# Shaping a minibinder for an AraC/XylS-type domain

The target is a bacterial HTH araC/xylS-type domain-containing protein.

Target sequence: MQAHLDTDLSLDDLAQQVGMSTYHFSRLFKQSTGESPNQYVVRLRIEAAKRLLRETDLGVLEVASSVGYNSPSHLATQFKPLTGVTPSAYRHTR

Starting 71-residue minibinder: MSEEEKLIEKLRNKIKKAYAKAKAKAEEEREANGGMGEGEFNERVNENAAELIDKKDFVQWSHLVFSSMLQ

The mostly helical site combines hydrophobic target residues, including L14, V18, F25, L28, F29 and L44, with polar ones such as H24, R27 and S32. All structures and binding effects here come from computation, not experiment. Each candidate modifies the baseline, the best binder so far.

## 1. Y19H/E43R

Binder Y19 rests against target G19, M20 and H24, while binder E43 forms a salt bridge with target R27. What do a smaller ring and a reversed charge do?

Result: Predicted binding is about the same, and the baseline stays. Binder H19 keeps only target M20, and the salt bridge disappears, suggesting it is dispensable.

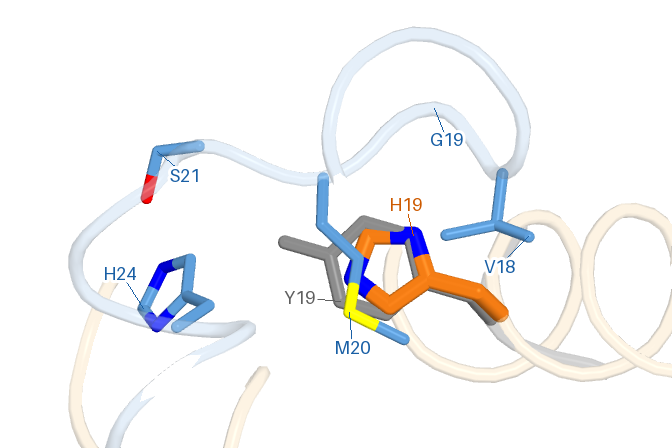
Y19H beside target G19, M20 and H24, with the old side chain gray, the new orange and target residues blue. The close-ups each come from a single predicted structure, whose polar contacts are dashed; the text counts only contacts that most of the models share.

## 2. R12H/I15P/K16R/E43D

Binder R12 touches target Q17, binder I15 and K16 meet target V18, and binder E43 pairs with target R27. What happens when all four change?

Result: Computed binding goes down sharply. No reliable bound structure emerges; proline may disrupt the binder's first helix.

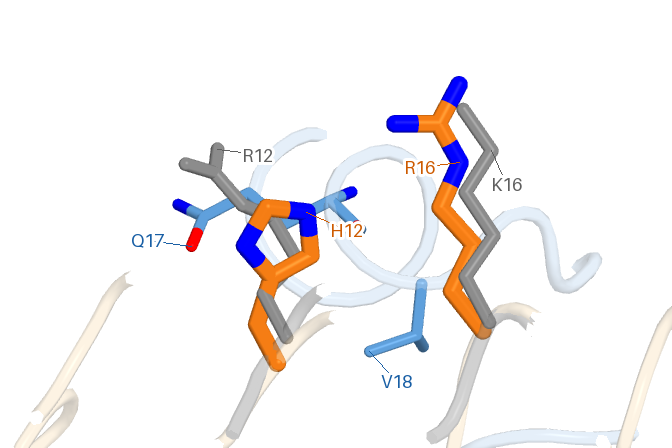
K16R and R12H near target Q17 and V18.

## 3. K55N/F58M

Binder K55 touches target S32, and binder F58 nestles against target F25, L28, F29 and S32. How do asparagine and methionine compare?

Result: The pair is predicted to be harmless but is not adopted. Binder N55 hydrogen-bonds to target S32, and flexible methionine appears to cover the ring's partners.

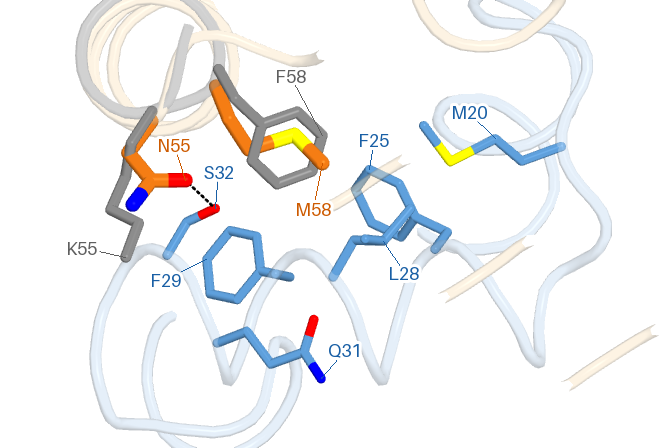
F58M and K55N with target F25, L28, F29 and S32.

## 4. N42K/M69L

Binder N42 meets target H24, and binder M69 lies against target S10 and L14. What follows from lysine and leucine?

Result: Computed binding holds steady, as does the baseline. Binder K42 gains target Y23 and a backbone hydrogen bond with target H24, perhaps offsetting the shorter leucine, which only grazes target S10.

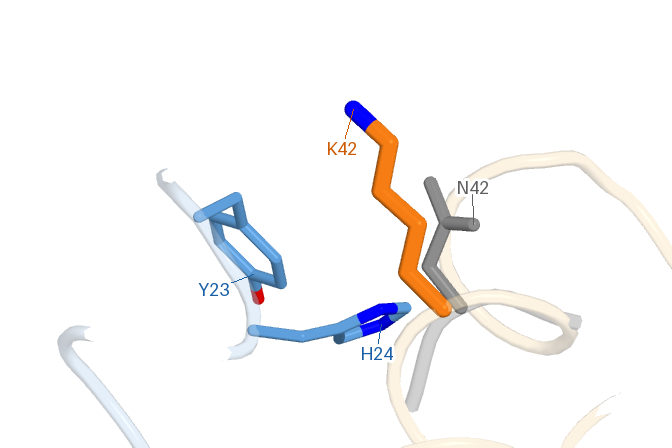
N42K beside target Y23 and H24.

## 5. R12S/E43Y

Binder R12 and E43 contact target Q17 and R27, respectively. Does removing both charges matter?

Result: Predicted binding hardly moves, so the baseline remains. Serine barely reaches the target and tyrosine finds no lasting partner, implying that the original contacts contribute little.

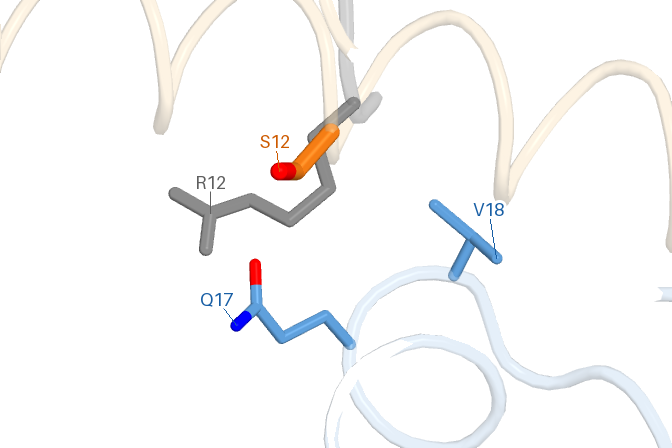
R12S near target Q17 and V18.

## 6. S67V

Binder S67, in the third helix, grazes target L44. What does valine do here?

Result: Predicted binding is stronger, and S67V enters the baseline. Valine still only grazes that leucine, while binder V59 gains target T33 and binder F58 loses target S32. A nonpolar neighbor may suit leucine, though the contacts offer no clear explanation.

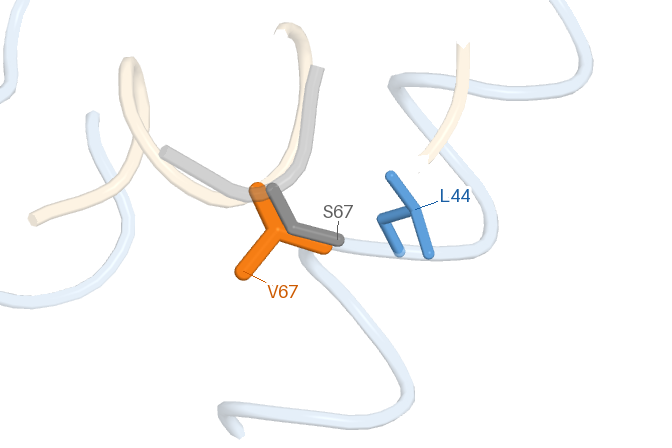
S67V beside target L44.

## 7. A50Q/F58I

Binder A50 skims target L28 and Q31; binder F58 now contacts target M20, F25, L28 and F29. How do glutamine and isoleucine fare?

Result: This candidate is predicted to bind worse. Binder Q50 hydrogen-bonds to target Q31, but isoleucine loses target M20 and F25, probably for lack of reach. Binder M69 also loses its contacts.

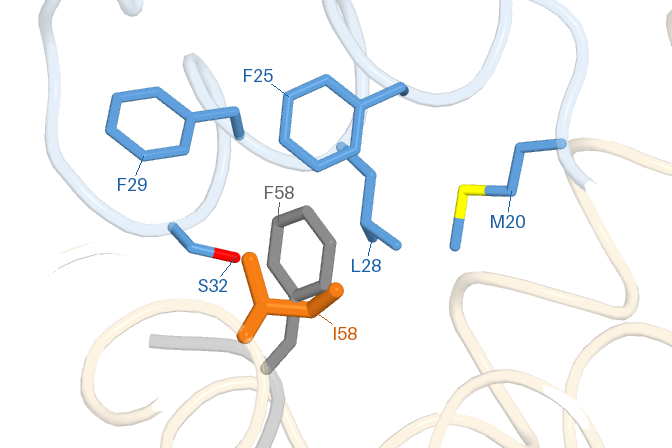
F58I among target M20, F25, L28 and F29.

## 8. I15V/Y19F

Binder I15 touches target V18. Binder Y19 lies on target G19 and M20 and currently hydrogen-bonds to target H24. What comes of trimming both side chains?

Result: Computed binding goes up, and both substitutions carry forward. Valine retains target V18, and phenylalanine keeps tyrosine's partners without the hydrogen bond. The hydroxyl may be unnecessary, but neither substitution is tested alone.

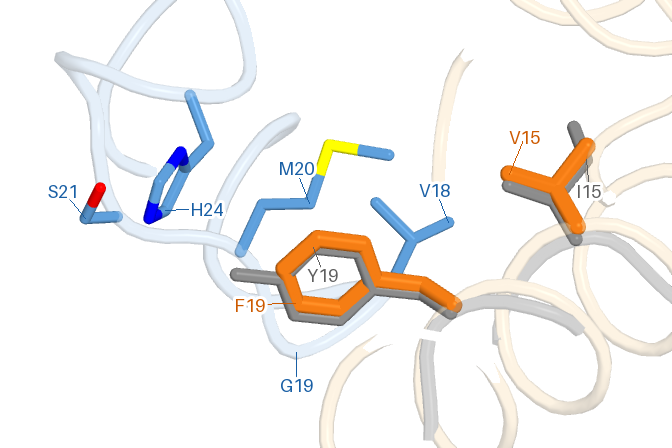
Y19F and I15V with target V18, G19, M20 and H24.

## 9. N46F/F58M/W61I/S62I

Binder N46 touches target R27, binder F58 and S62 share target F29, and binder W61 spans target L14, Q17, V18 and F25. What does redistributing their bulk do?

Result: Predicted binding is far weaker. Binder F46 and I62 gain contacts, but the binder shifts and its F19 loses target G19 and H24. Crowding or the missing tryptophan could be responsible.

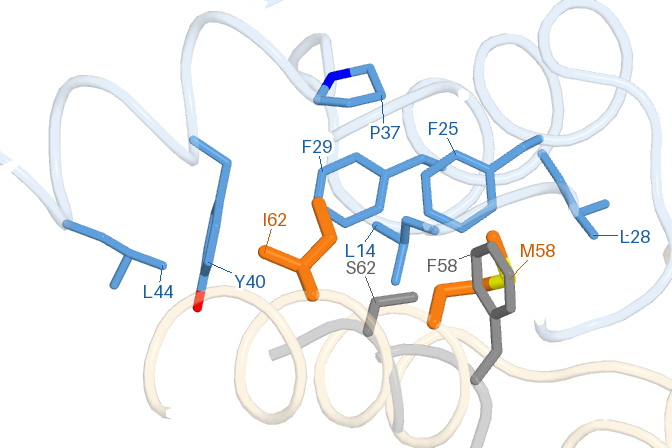
F58M and S62I among target L14, F25, F29 and Y40.

## 10. I53E/K55Y/F58Y/F66I

Binder loop residue I53 and binder F58 touch target L28, binder K55 meets target S32, and binder F66 covers target L14, F29, Y40 and V41. How does this combination fare?

Result: It is predicted to weaken binding greatly. Both tyrosines hydrogen-bond to the target backbone, but glutamate has no stable partner and binder I66 loses target L14 and V41. Lost hydrophobic contact plausibly outweighs the new bonds.

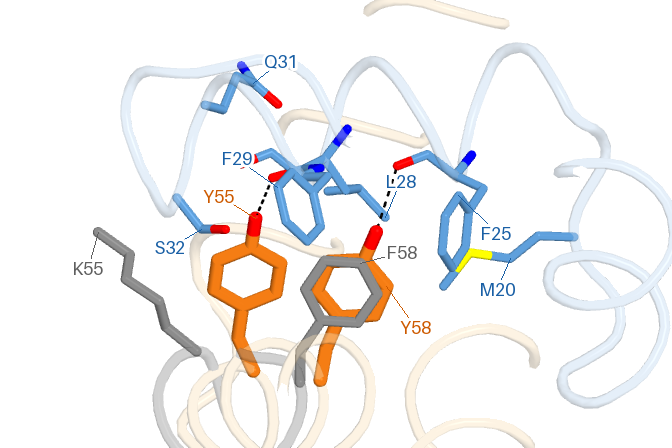
F58Y and K55Y with target F25, L28, F29 and S32.

## 11. V45I

Binder V45, in the second helix, leans on target H24. Does an extra carbon matter?

Result: Computed binding is essentially unchanged, and valine stays. Isoleucine meets the same histidine, apparently adding little.

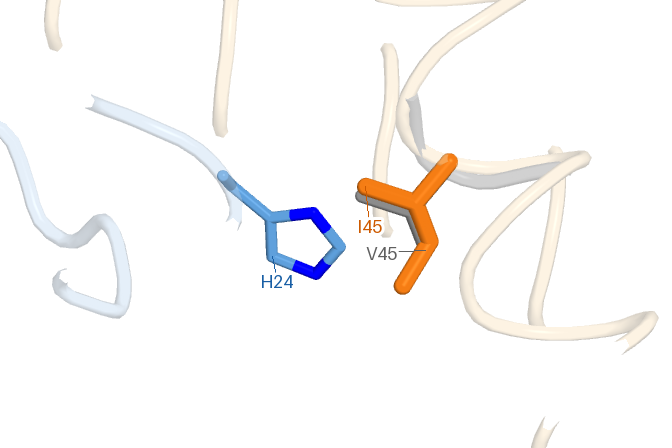
V45I beside target H24.

## 12. R12W/V15M/E43D/A49V

Binder R12, V15 and E43 contact target Q17, V18 and R27, respectively, while binder A49 brushes target L28. What do three larger residues and a shorter acid do?

Result: The candidate is predicted to bind much worse. Its placement on the target is uncertain, so contacts cannot explain why.

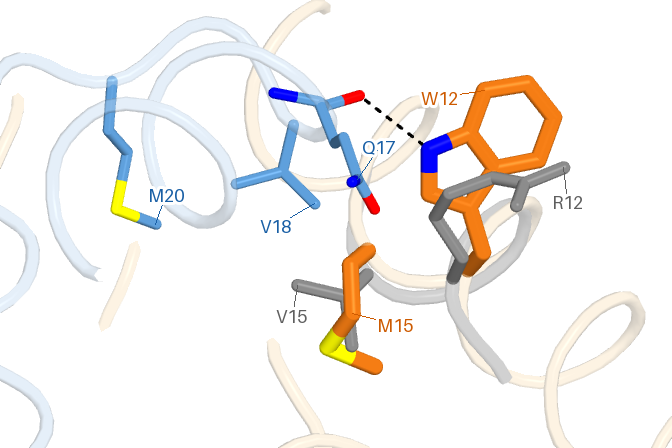
R12W and V15M near target Q17, V18 and M20.

## 13. K16R/N46Y/S62K/H63N

Binder K16, N46 and S62 touch target V18, R27 and F29, respectively; binder H63 hydrogen-bonds to target Y40. Which way does this set go?

Result: Computed binding goes down, despite new hydrogen bonds from binder R16 and broader contact from binder Y46. Binder N63 keeps its hydrogen bond. Binder K62 places a charge against target F29 and Y40, which may be costly.

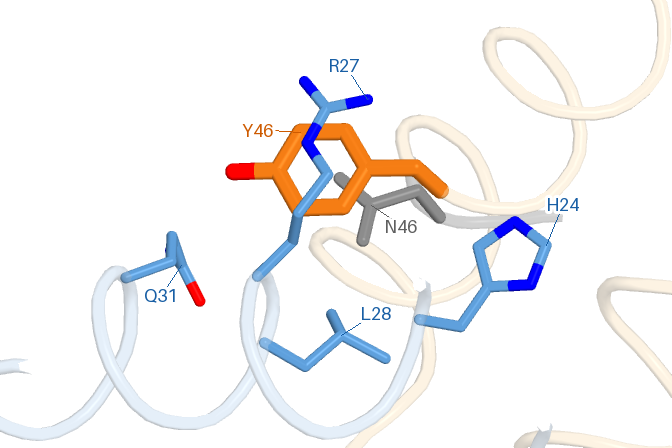
N46Y beside target R27, L28 and Q31.

## 14. A18G/G34P/V45I/F66M

Binder A18 and G34 have no lasting target contacts. Binder V45 meets target H24, and binder F66 covers target L14, F29, Y40 and V41. What happens when they change together?

Result: The set is predicted to strengthen binding, and all four join the baseline. Binder M66 keeps the ring's partners and adds target P37, while binder W61 loses target F25. Methionine may fit better, or proline may stiffen its loop; only V45I has been tested alone, with little effect.

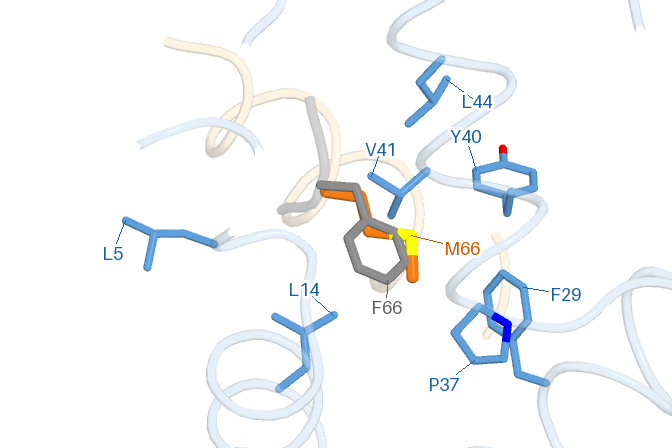
F66M among target L14, F29, P37, Y40 and V41.

## 15. F58M/L70W

Binder F58 contacts target M20, F25, L28, F29 and S32, and binder L70 rests on target L44 and R45. How do methionine and tryptophan compare?

Result: Predicted binding is much weaker. Methionine loses target M20 and S32; tryptophan trades target L44 for target A48 and V67. Since candidate 3 tolerates F58M, tryptophan's bulk is the likelier cause.

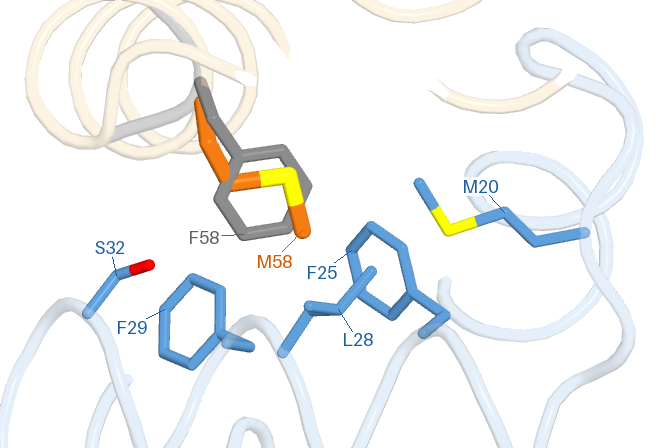
F58M among target M20, F25, L28, F29 and S32.

## 16. F58M/S62F/V67I/L70K

Binder F58 and S62 share target F29, while binder V67 and L70 now share target L44. What does reworking these third-helix positions do?

Result: The combination is predicted to be harmful. Binder F62 reaches widely, but binder M66 loses target F29 and P37, and binder K70 leaves target L44 and R45. Competition for space and the missing leucine may both contribute.

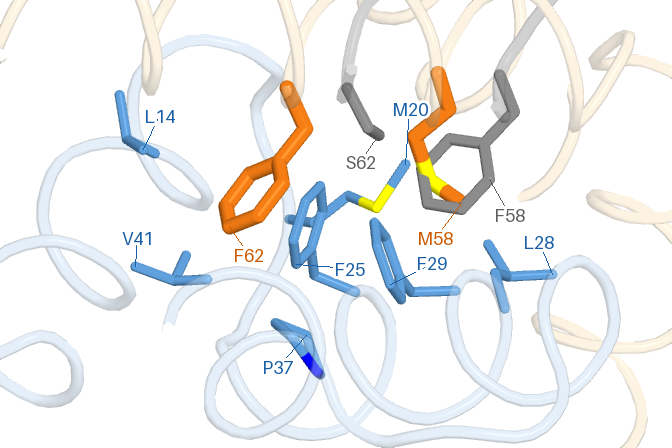
F58M and S62F with target L14, F25, F29 and P37.

## What this target wants

Candidate 14 is best overall, carrying I15V/A18G/Y19F/G34P/V45I/F66M/S67V. It is predicted to bind far better than the start, with a confidently modelled interface.

Final sequence: MSEEEKLIEKLRNKVKKGFAKAKAKAEEEREANPGMGEGEFNERINENAAELIDKKDFVQWSHLVMVSMLQ

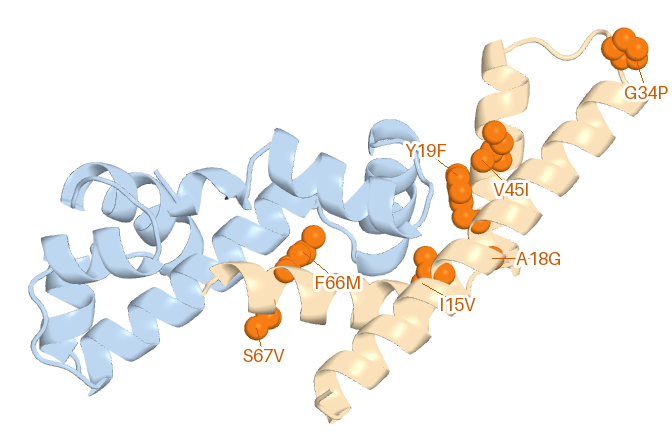
The final complex, with the target pale blue, the binder pale orange and changed side chains as orange spheres.

The predictions favor a largely hydrophobic face on the binder's third helix. Binder F58 covers target F25, L28 and F29; binder W61 and V65 meet target L14; flexible binder M66 reaches target P37 and V41; and aliphatic binder V67 and L70 flank target L44. On the first helix, they favor binder V15 and F19, a small aliphatic residue and a plain ring against target V18 through M20. The charges at binder positions 12 and 43 appear optional.

The predictions argue against proline at binder position 15, bulk or charge at 62, isoleucine at 58, 61 or 66, and tryptophan or lysine at 70, although each warning comes from combined substitutions. Preserving the hydrophobic fit appears more valuable than adding hydrogen bonds.